# Shaping an antibody Fv against a TrmB domain protein

A largely helical surface that mixes charged, polar and hydrophobic groups poses an awkward problem: a binder has to cover the greasy patches without burying polar atoms that then lack a partner. The target here is such a case, a transcription regulator TrmB N-terminal domain-containing protein from Sulfolobaceae.

Target sequence: MNYEINEKSFLLKRFLIVAYALSEADVDAFLRIVNSAEGKDVDSISSDLGISKSRASLILKKLSDAGLIEKQKSPVNKGGRPKFMYSVNKQELRSKLSRKALEVCQDLQGIVSSI

Starting Fv: VH: QVQLVQSGAEVKKPGASVKVSCKAFGYTFTDYTIHWVRQAPGQGLEWVGWIIADNGVTRYAQKFQGRVTMTRDTSISTAYMELSRLRSDDTAVYYCARAKTQMTFHGFAYWGQGTMVTVSS VL: DIQMTQSPSSVSASVGDRVTIACQASQSIIYYLNWYQQRPGKAPQLLIYHADSLQSGVPSRFSGSGSGTDFTLTINSLQPEDFATYYCQQGYSTPGTFGGGTKLEIK

The two are predicted to dock like this:
Amino acid sequence: MNYEINEKSFLLKRFLIVAYALSEADVDAFLRIVNSAEGKDVDSISSDLGISKSRASLILKKLSDAGLIEKQKSPVNKGGRPKFMYSVNKQELRSKLSRKALEVCQDLQGIVSSI
Amino acid sequence: QVQLVQSGAEVKKPGASVKVSCKAFGYTFTDYTIHWVRQAPGQGLEWVGWIIADNGVTRYAQKFQGRVTMTRDTSISTAYMELSRLRSDDTAVYYCARAKTQMTFHGFAYWGQGTMVTVSS
Amino acid sequence: DIQMTQSPSSVSASVGDRVTIACQASQSIIYYLNWYQQRPGKAPQLLIYHADSLQSGVPSRFSGSGSGTDFTLTINSLQPEDFATYYCQQGYSTPGTFGGGTKLEIK
């Protein structure tokens, strides 16, 4: 099956919301991280989404806790605090999402059977 | 009902400053970001910057960095844009806008009526 | 900064025609593209967000498509009120840059 580019993107969004109990803001942050070769820090997510750093940090924690992104400590800036970079390993992400899709499918079949 | 109401037209000389206001109605002002967009006569739309109403954090387009200051007064639900050292090519209609949702670039669903700023000698 | 290139810069068409307007981003913006309509003397109005989602109150003759770098606004069966200027805008990152606009004129 070959989906249109927009269909693939929206299907992935709907899947993530259902499977991981994400908000649209969580998905927006996730997609920027997936589309980034180098990953994103909290400041970049804050700027991209136009939200506070504290709100961006909560979103990144939620995504990291869900196992959708990886947190890595950046080298310490001279005179500054260490920063965390958030990125994905796309091969591991595909495997994780594939397993989650099967799990959700099985759960939905059970729910439908009990209607 | 969400509404953004802007201050009236201004005529300025080169080198002066202008401060445009944008008063918000019908929603919790501190929950959203306010954008400023300008349009020179006969020209397209140009993004100037945004301000997070809650904490006052700003981002400006590079060409305005150092000349624009965005502020807000949460007690009267009003955002401000001040542009200094005006030039004739700053002549434009200045709009404030708010996105559809709290995500800042989720499409600007709400626009002020615009404020014409004319810079002439 | 992500540059947005609209084409054509103007289109002349008749009521009832089908019109397409293209917008190209200088890098992938996934589906974070907005379309606006601006009538003379008025503020812009949001038509479409996320490339293909219609804003509330927008007639179904408007549709959007595309993702990545190439996007299209389509107007089926033009009405007299559709003669306006149309702008795309990327919503992927700050600064949220606009395309140069497409003026749609009555033939």

All structures and outcomes come from computational prediction, and none from laboratory measurement. Binder residues are marked VH or VL and numbered sequentially along each chain, not by an antibody scheme. Each step tests a mutation against the current lead, which is initially the starting Fv.

## Step 1: VH R59T

Q: VH R59, in CDR-H2, only grazes target S47. What happens with threonine in its place?

A: Predicted binding is reduced, and R59 stays. The mutant has no reliable pose, so the cause is uncertain, though arginine's reach or charge may matter more than its light contact suggests.

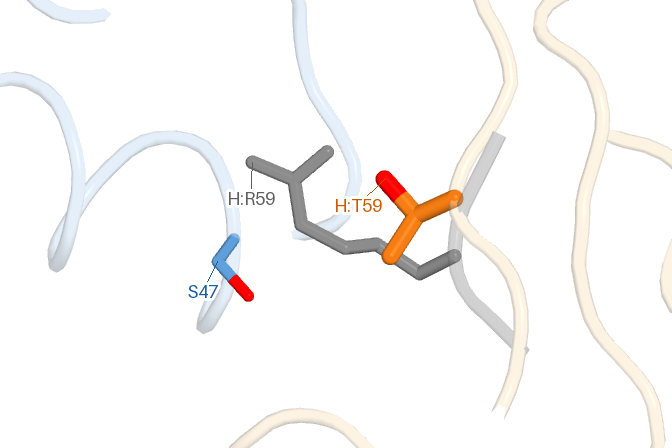
VH R59T beside target S47, with the old side chain gray, the new one orange and target residues blue. These views use one predicted model apiece and draw its polar contacts as dashes; the description keeps to bonds found in a majority of the models.

## Step 2: VL Y92E

Q: VL Y92, in CDR-L3, lies against target R32, hydrogen-bonds to it through the backbone, and also hydrogen-bonds to target N35. How does glutamate fare?

A: The mutant is less likely to bind, by the model, and is dropped. Its placement is uncertain. An acid might pair with R32, but that apparently cannot replace a ring resting against the arginine.

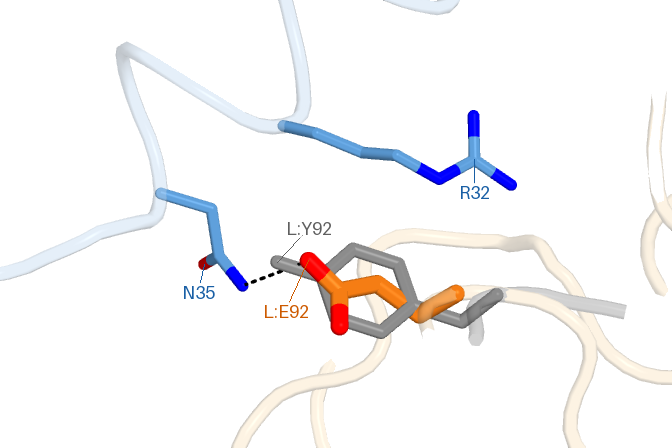
VL Y92E with target R32 and N35.

## Step 3: VL Y92S

Q: Serine keeps a hydroxyl on a much smaller side chain. What follows when it replaces VL Y92 against target R32 and N35?

A: Predicted binding is sharply reduced, and Y92 stays. No dependable pose emerges, but serine is probably too short either to cover R32 or to reach N35.

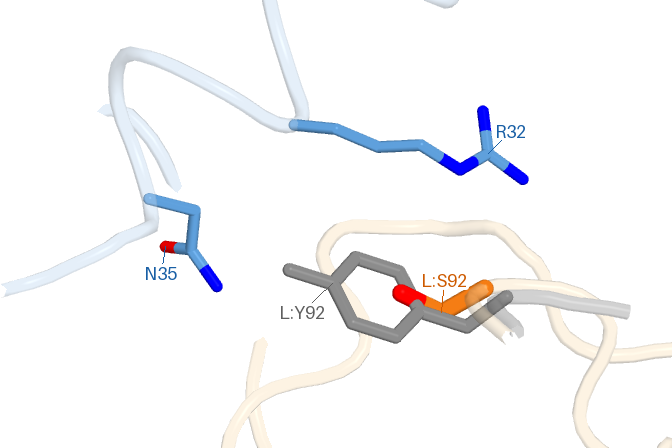
VL Y92S with target R32 and N35.

## Step 4: VL T94P

Q: VL T94, in CDR-L3, hydrogen-bonds to the backbone of target S47. What does proline do here?

A: Predicted binding is essentially unchanged, and the current lead keeps threonine. Proline gives up the hydrogen bond and rests against target S47 and D48, so the new packing may offset the loss.

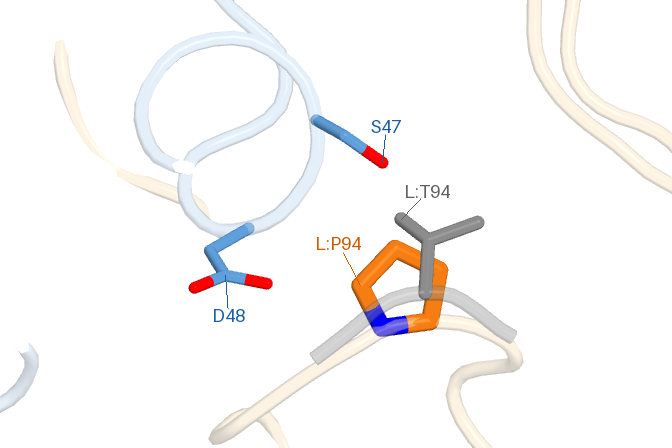
VL T94P with target S47 and D48.

## Step 5: VL Y92D

Q: What if aspartate takes over from VL Y92 beside target R32 and N35?

A: This mutation is predicted to destabilize the complex greatly and is discarded. There is no trustworthy pose to inspect. Aspartate and serine both fare worse than the longer glutamate, suggesting that reach and packing surface count for more here than negative charge.

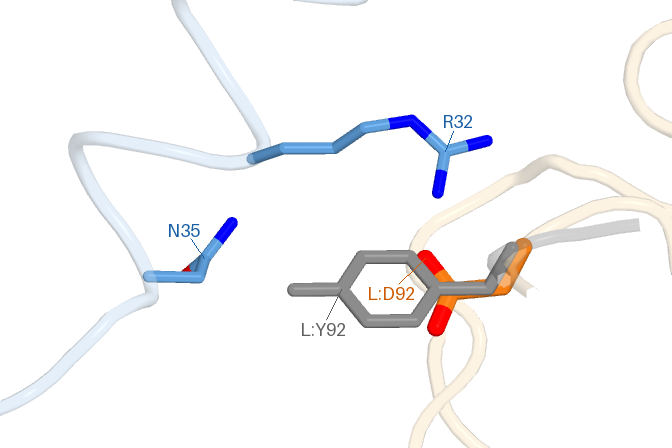
VL Y92D with target R32 and N35.

## Step 6: VH Y32H

Q: VH Y32, in CDR-H1, makes no consistent contact with the target. Does histidine change anything?

A: The mutant is about as likely to bind, by the model, and is not carried forward. Histidine also finds no steady partner on the target, which probably explains the indifference.

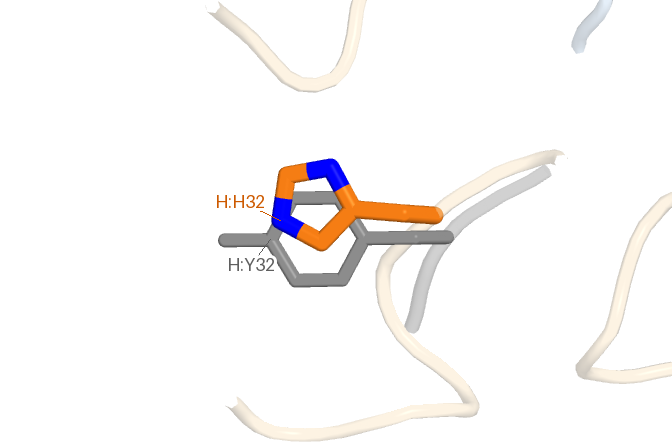
VH Y32H, with no target residue near enough to draw.

## Step 7: VL I30D

Q: VL I30, in CDR-L1, sits against target L31 and N35. What is the effect of aspartate?

A: Predicted binding is greatly reduced, so I30 remains. The model cannot place this mutant with confidence. A likely reason is that a carboxylate is costly to strip of water and gains little beside a leucine.

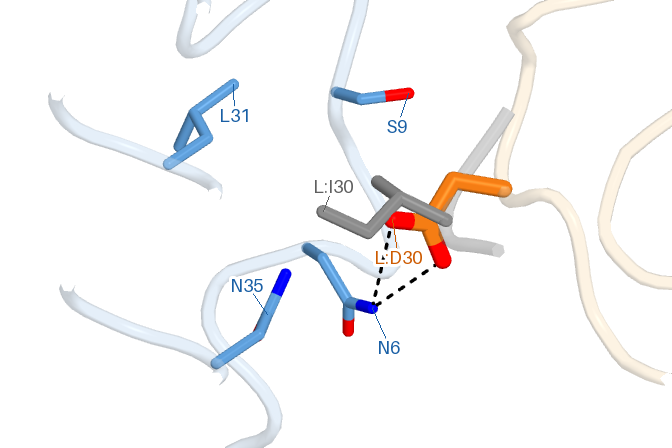
VL I30D with target N6, S9, L31 and N35.

## Step 8: VH F105W

Q: VH F105, in CDR-H3, just brushes target D48. How does the larger tryptophan compare?

A: Predicted binding is about the same, and F105 stays. Tryptophan hydrogen-bonds to the backbone of target D48 and leans on L49, while VL S93 gains contact with D48. However, VH T104 loses its packing against L49, so gains and losses may cancel.

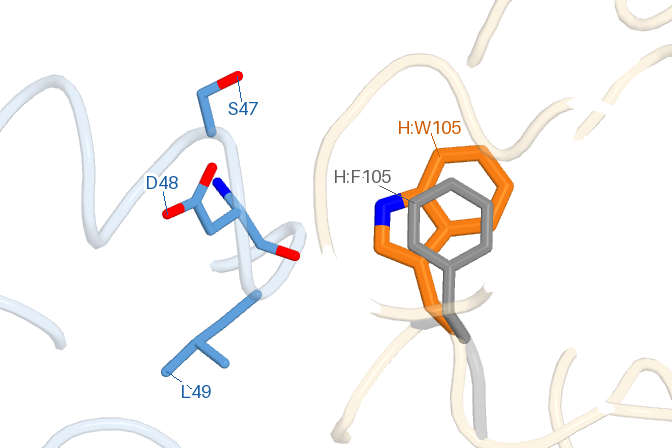
VH F105W with target S47, D48 and L49.

## Step 9: VH M103I

Q: VH M103, in CDR-H3, covers a hydrophobic patch formed by target A25, L49 and I51. What comes of switching to isoleucine?

A: Predicted binding is improved, and this mutant becomes the current lead. Isoleucine touches A25 and L49 but no longer I51, so added contact is not the explanation. Its branched, less flexible side chain may lose less freedom on settling into the patch.

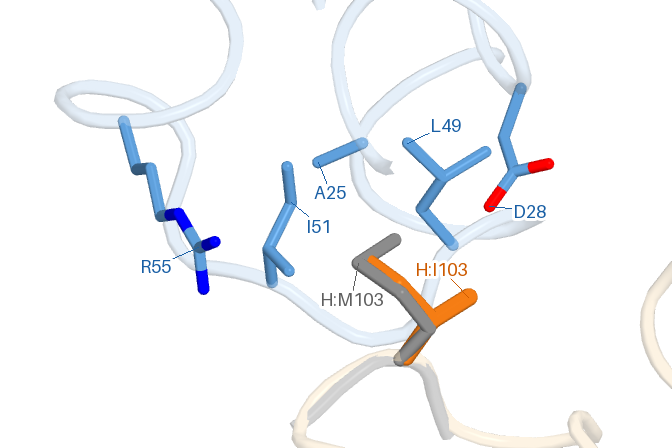
VH M103I with target A25, D28, L49, I51 and R55.

## Step 10: VL I30D

Q: With VH I103 in place, VL I30 still meets target L31 and N35. How does aspartate behave in this background?

A: The mutant is again far less likely to bind, by the model, and is set aside. It again lacks a reliable pose. The change in CDR-H3 apparently does not relieve the need for nonpolar packing at CDR-L1.

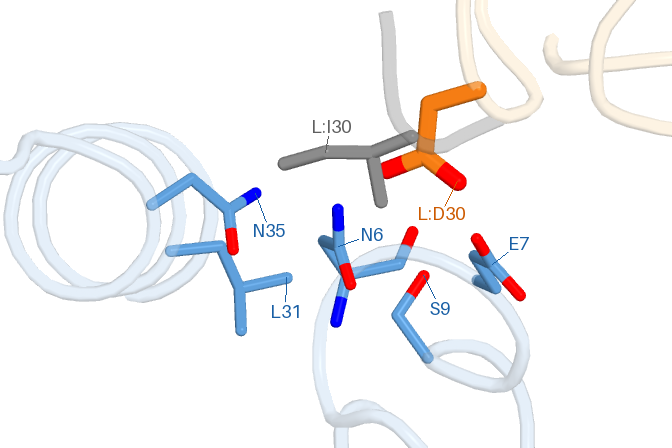
VL I30D with target N6, E7, S9, L31 and N35.

## Step 11: VL S93R

Q: VL S93, in CDR-L3, makes only glancing contact with target D48. What does arginine bring?

A: The mutation is predicted to destabilize the complex, so serine stays. Arginine lies against D48 but also comes close to target K40. Repulsion between the positive charges may outweigh any attraction to the acid.

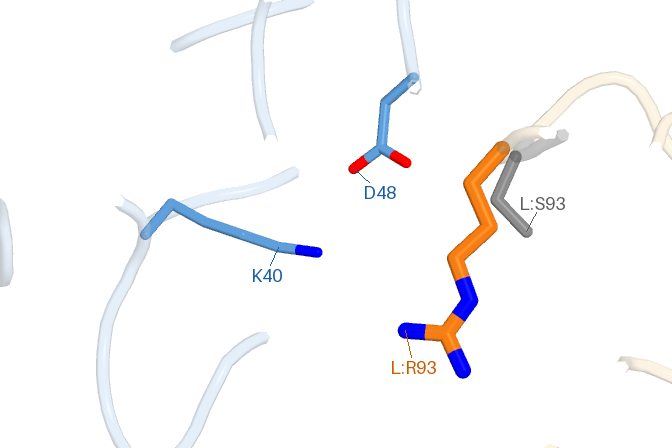
VL S93R with target K40 and D48.

## Step 12: VL Y32N

Q: VL Y32, in CDR-L1, packs against target D28 and R32 and hydrogen-bonds to both. What happens with asparagine, another hydrogen-bonding residue?

A: Predicted binding is reduced, and tyrosine is retained. Asparagine hardly reaches either partner. Its amide has suitable chemistry, but it probably lacks the length and broad face needed to engage this charged pair.

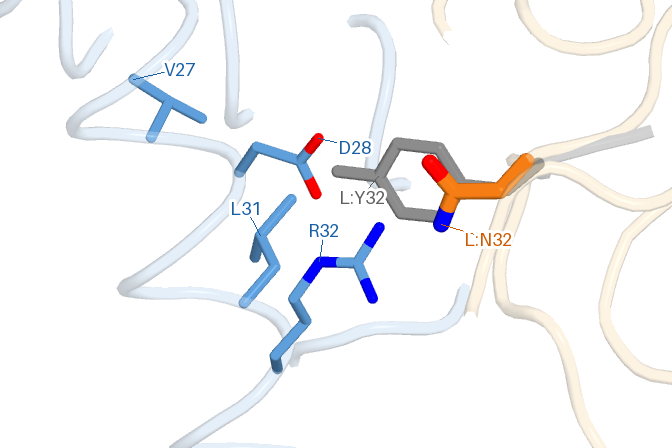
VL Y32N with target V27, D28, L31 and R32.

## Step 13: VH I52M

Q: VH I52, in CDR-H2, rests on the target loop at G50 and I51. How does methionine fare?

A: It is predicted to stabilize the complex and joins VH I103 in the current lead. Methionine keeps both contacts and extends to target S52, while VL S93 now packs against target D48. A longer, unbranched chain may follow this loop more closely.

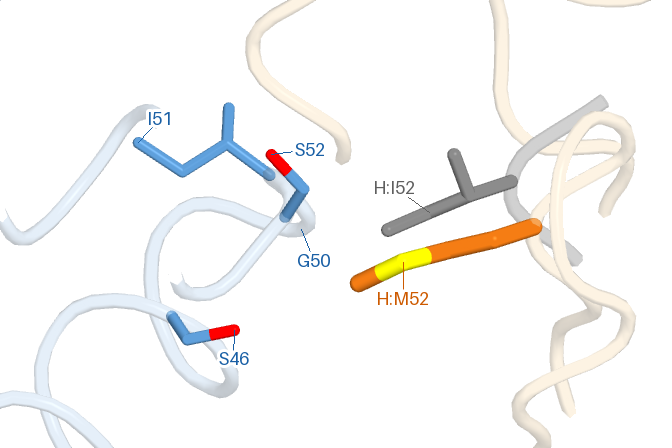
VH I52M with target S46, G50, I51 and S52.

## Step 14: VL I30Y

Q: What if tyrosine replaces VL I30, offering an aromatic ring to target L31 and N35?

A: Predicted binding is sharply reduced, and isoleucine stays. Tyrosine still touches both residues, but its neighbours suffer: VL Y32 loses its hydrogen bond to target R32, VL Y92 its bond to N35, and VL S93 its packing against D48. The bulky ring probably nudges the light-chain loops out of position.

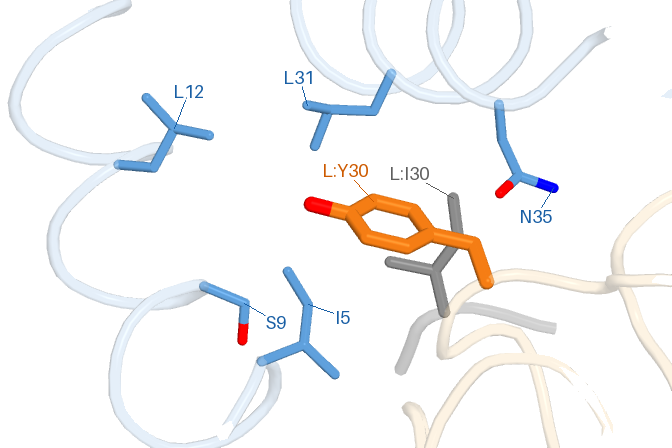
VL I30Y with target I5, S9, L12, L31 and N35.

## Step 15: VL T94H

Q: In the current lead, VL T94 still hydrogen-bonds to the backbone of target S47. What is the effect of histidine?

A: The mutant is less likely to bind, by the model, and is not kept. Histidine lies against S47 and makes a backbone hydrogen bond to target D48, but the original bond disappears. VH W50 also loses its packing against S47, and VL S93 against D48. Since compact proline is tolerated in step 4, crowding seems a likelier cause than the lost bond alone.

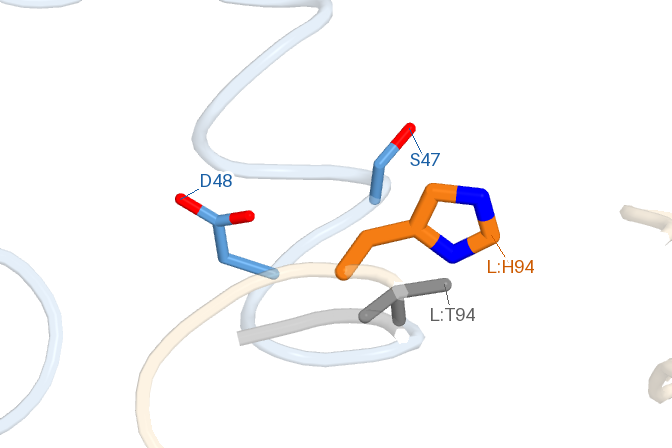
VL T94H with target S47 and D48.

## Step 16: VH H106D

Q: VH H106, in CDR-H3, has no lasting contact with the target. What does aspartate do there?

A: Predicted binding is improved, and the mutation enters the current lead. The aspartate sits near target D28, where like charges should repel, so the contacts do not explain the gain. An effect on loop shape is possible but speculative.

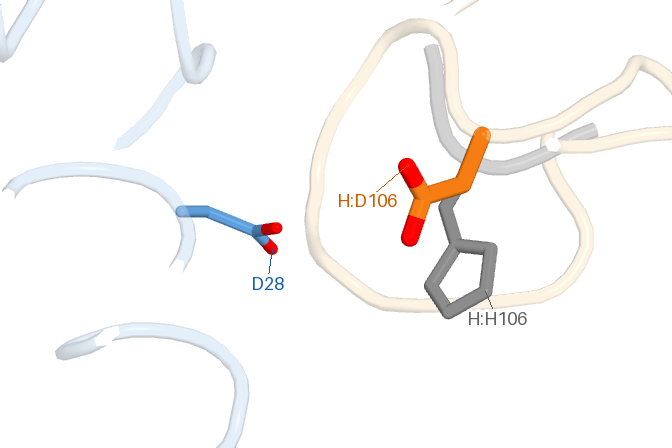
VH H106D with target D28.

## The resulting design

The best design overall combines VH I52M, M103I and H106D. By the model, it is far more likely to bind than the starting Fv, and its interface is predicted with confidence.

Final Fv: VH: QVQLVQSGAEVKKPGASVKVSCKAFGYTFTDYTIHWVRQAPGQGLEWVGWIMADNGVTRYAQKFQGRVTMTRDTSISTAYMELSRLRSDDTAVYYCARAKTQITFDGFAYWGQGTMVTVSS VL: DIQMTQSPSSVSASVGDRVTIACQASQSIIYYLNWYQQRPGKAPQLLIYHADSLQSGVPSRFSGSGSGTDFTLTINSLQPEDFATYYCQQGYSTPGTFGGGTKLEIK

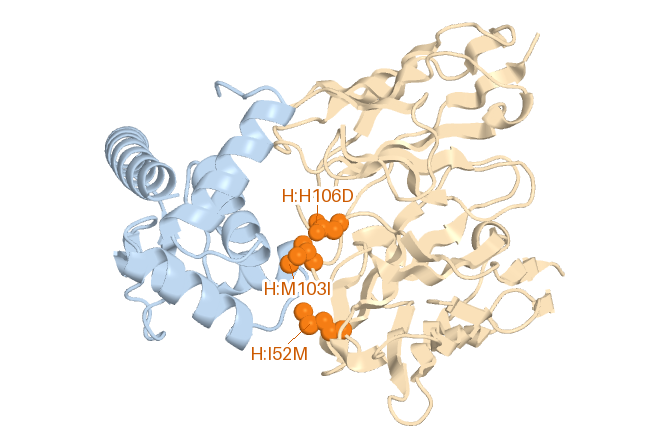
The whole final complex, with the target pale blue, the binder pale orange and side chains that differ from the start as orange spheres.

## What this target wants from a binder

Along the target helix bearing D28, L31, R32 and N35, the predictions favor tyrosines at VL 32 and VL 92, which combine packing with hydrogen bonds. Beside them, VL 30 does best with a nonpolar side chain of moderate size, isoleucine.

For the heavy chain's hydrophobic contacts, the predicted preference depends on shape: branched isoleucine at VH 103 against target A25 and L49, and flexible methionine at VH 52 along target G50 to S52. Arginine is favored over threonine at VH 59 and hydrogen-bonds to target S47 in the final model. VH W50 and T104 also grip the target between S47 and G50, though neither is varied here. Aspartate is favored over histidine at VH 106 for unclear reasons.

The predictions argue against an acid or a bulky ring at VL 30, smaller polar or acidic replacements for the VL 32 and VL 92 tyrosines, arginine at VL 93 near target K40, and histidine at VL 94. They favor side chains that fit their own spot while leaving their neighbours' contacts intact.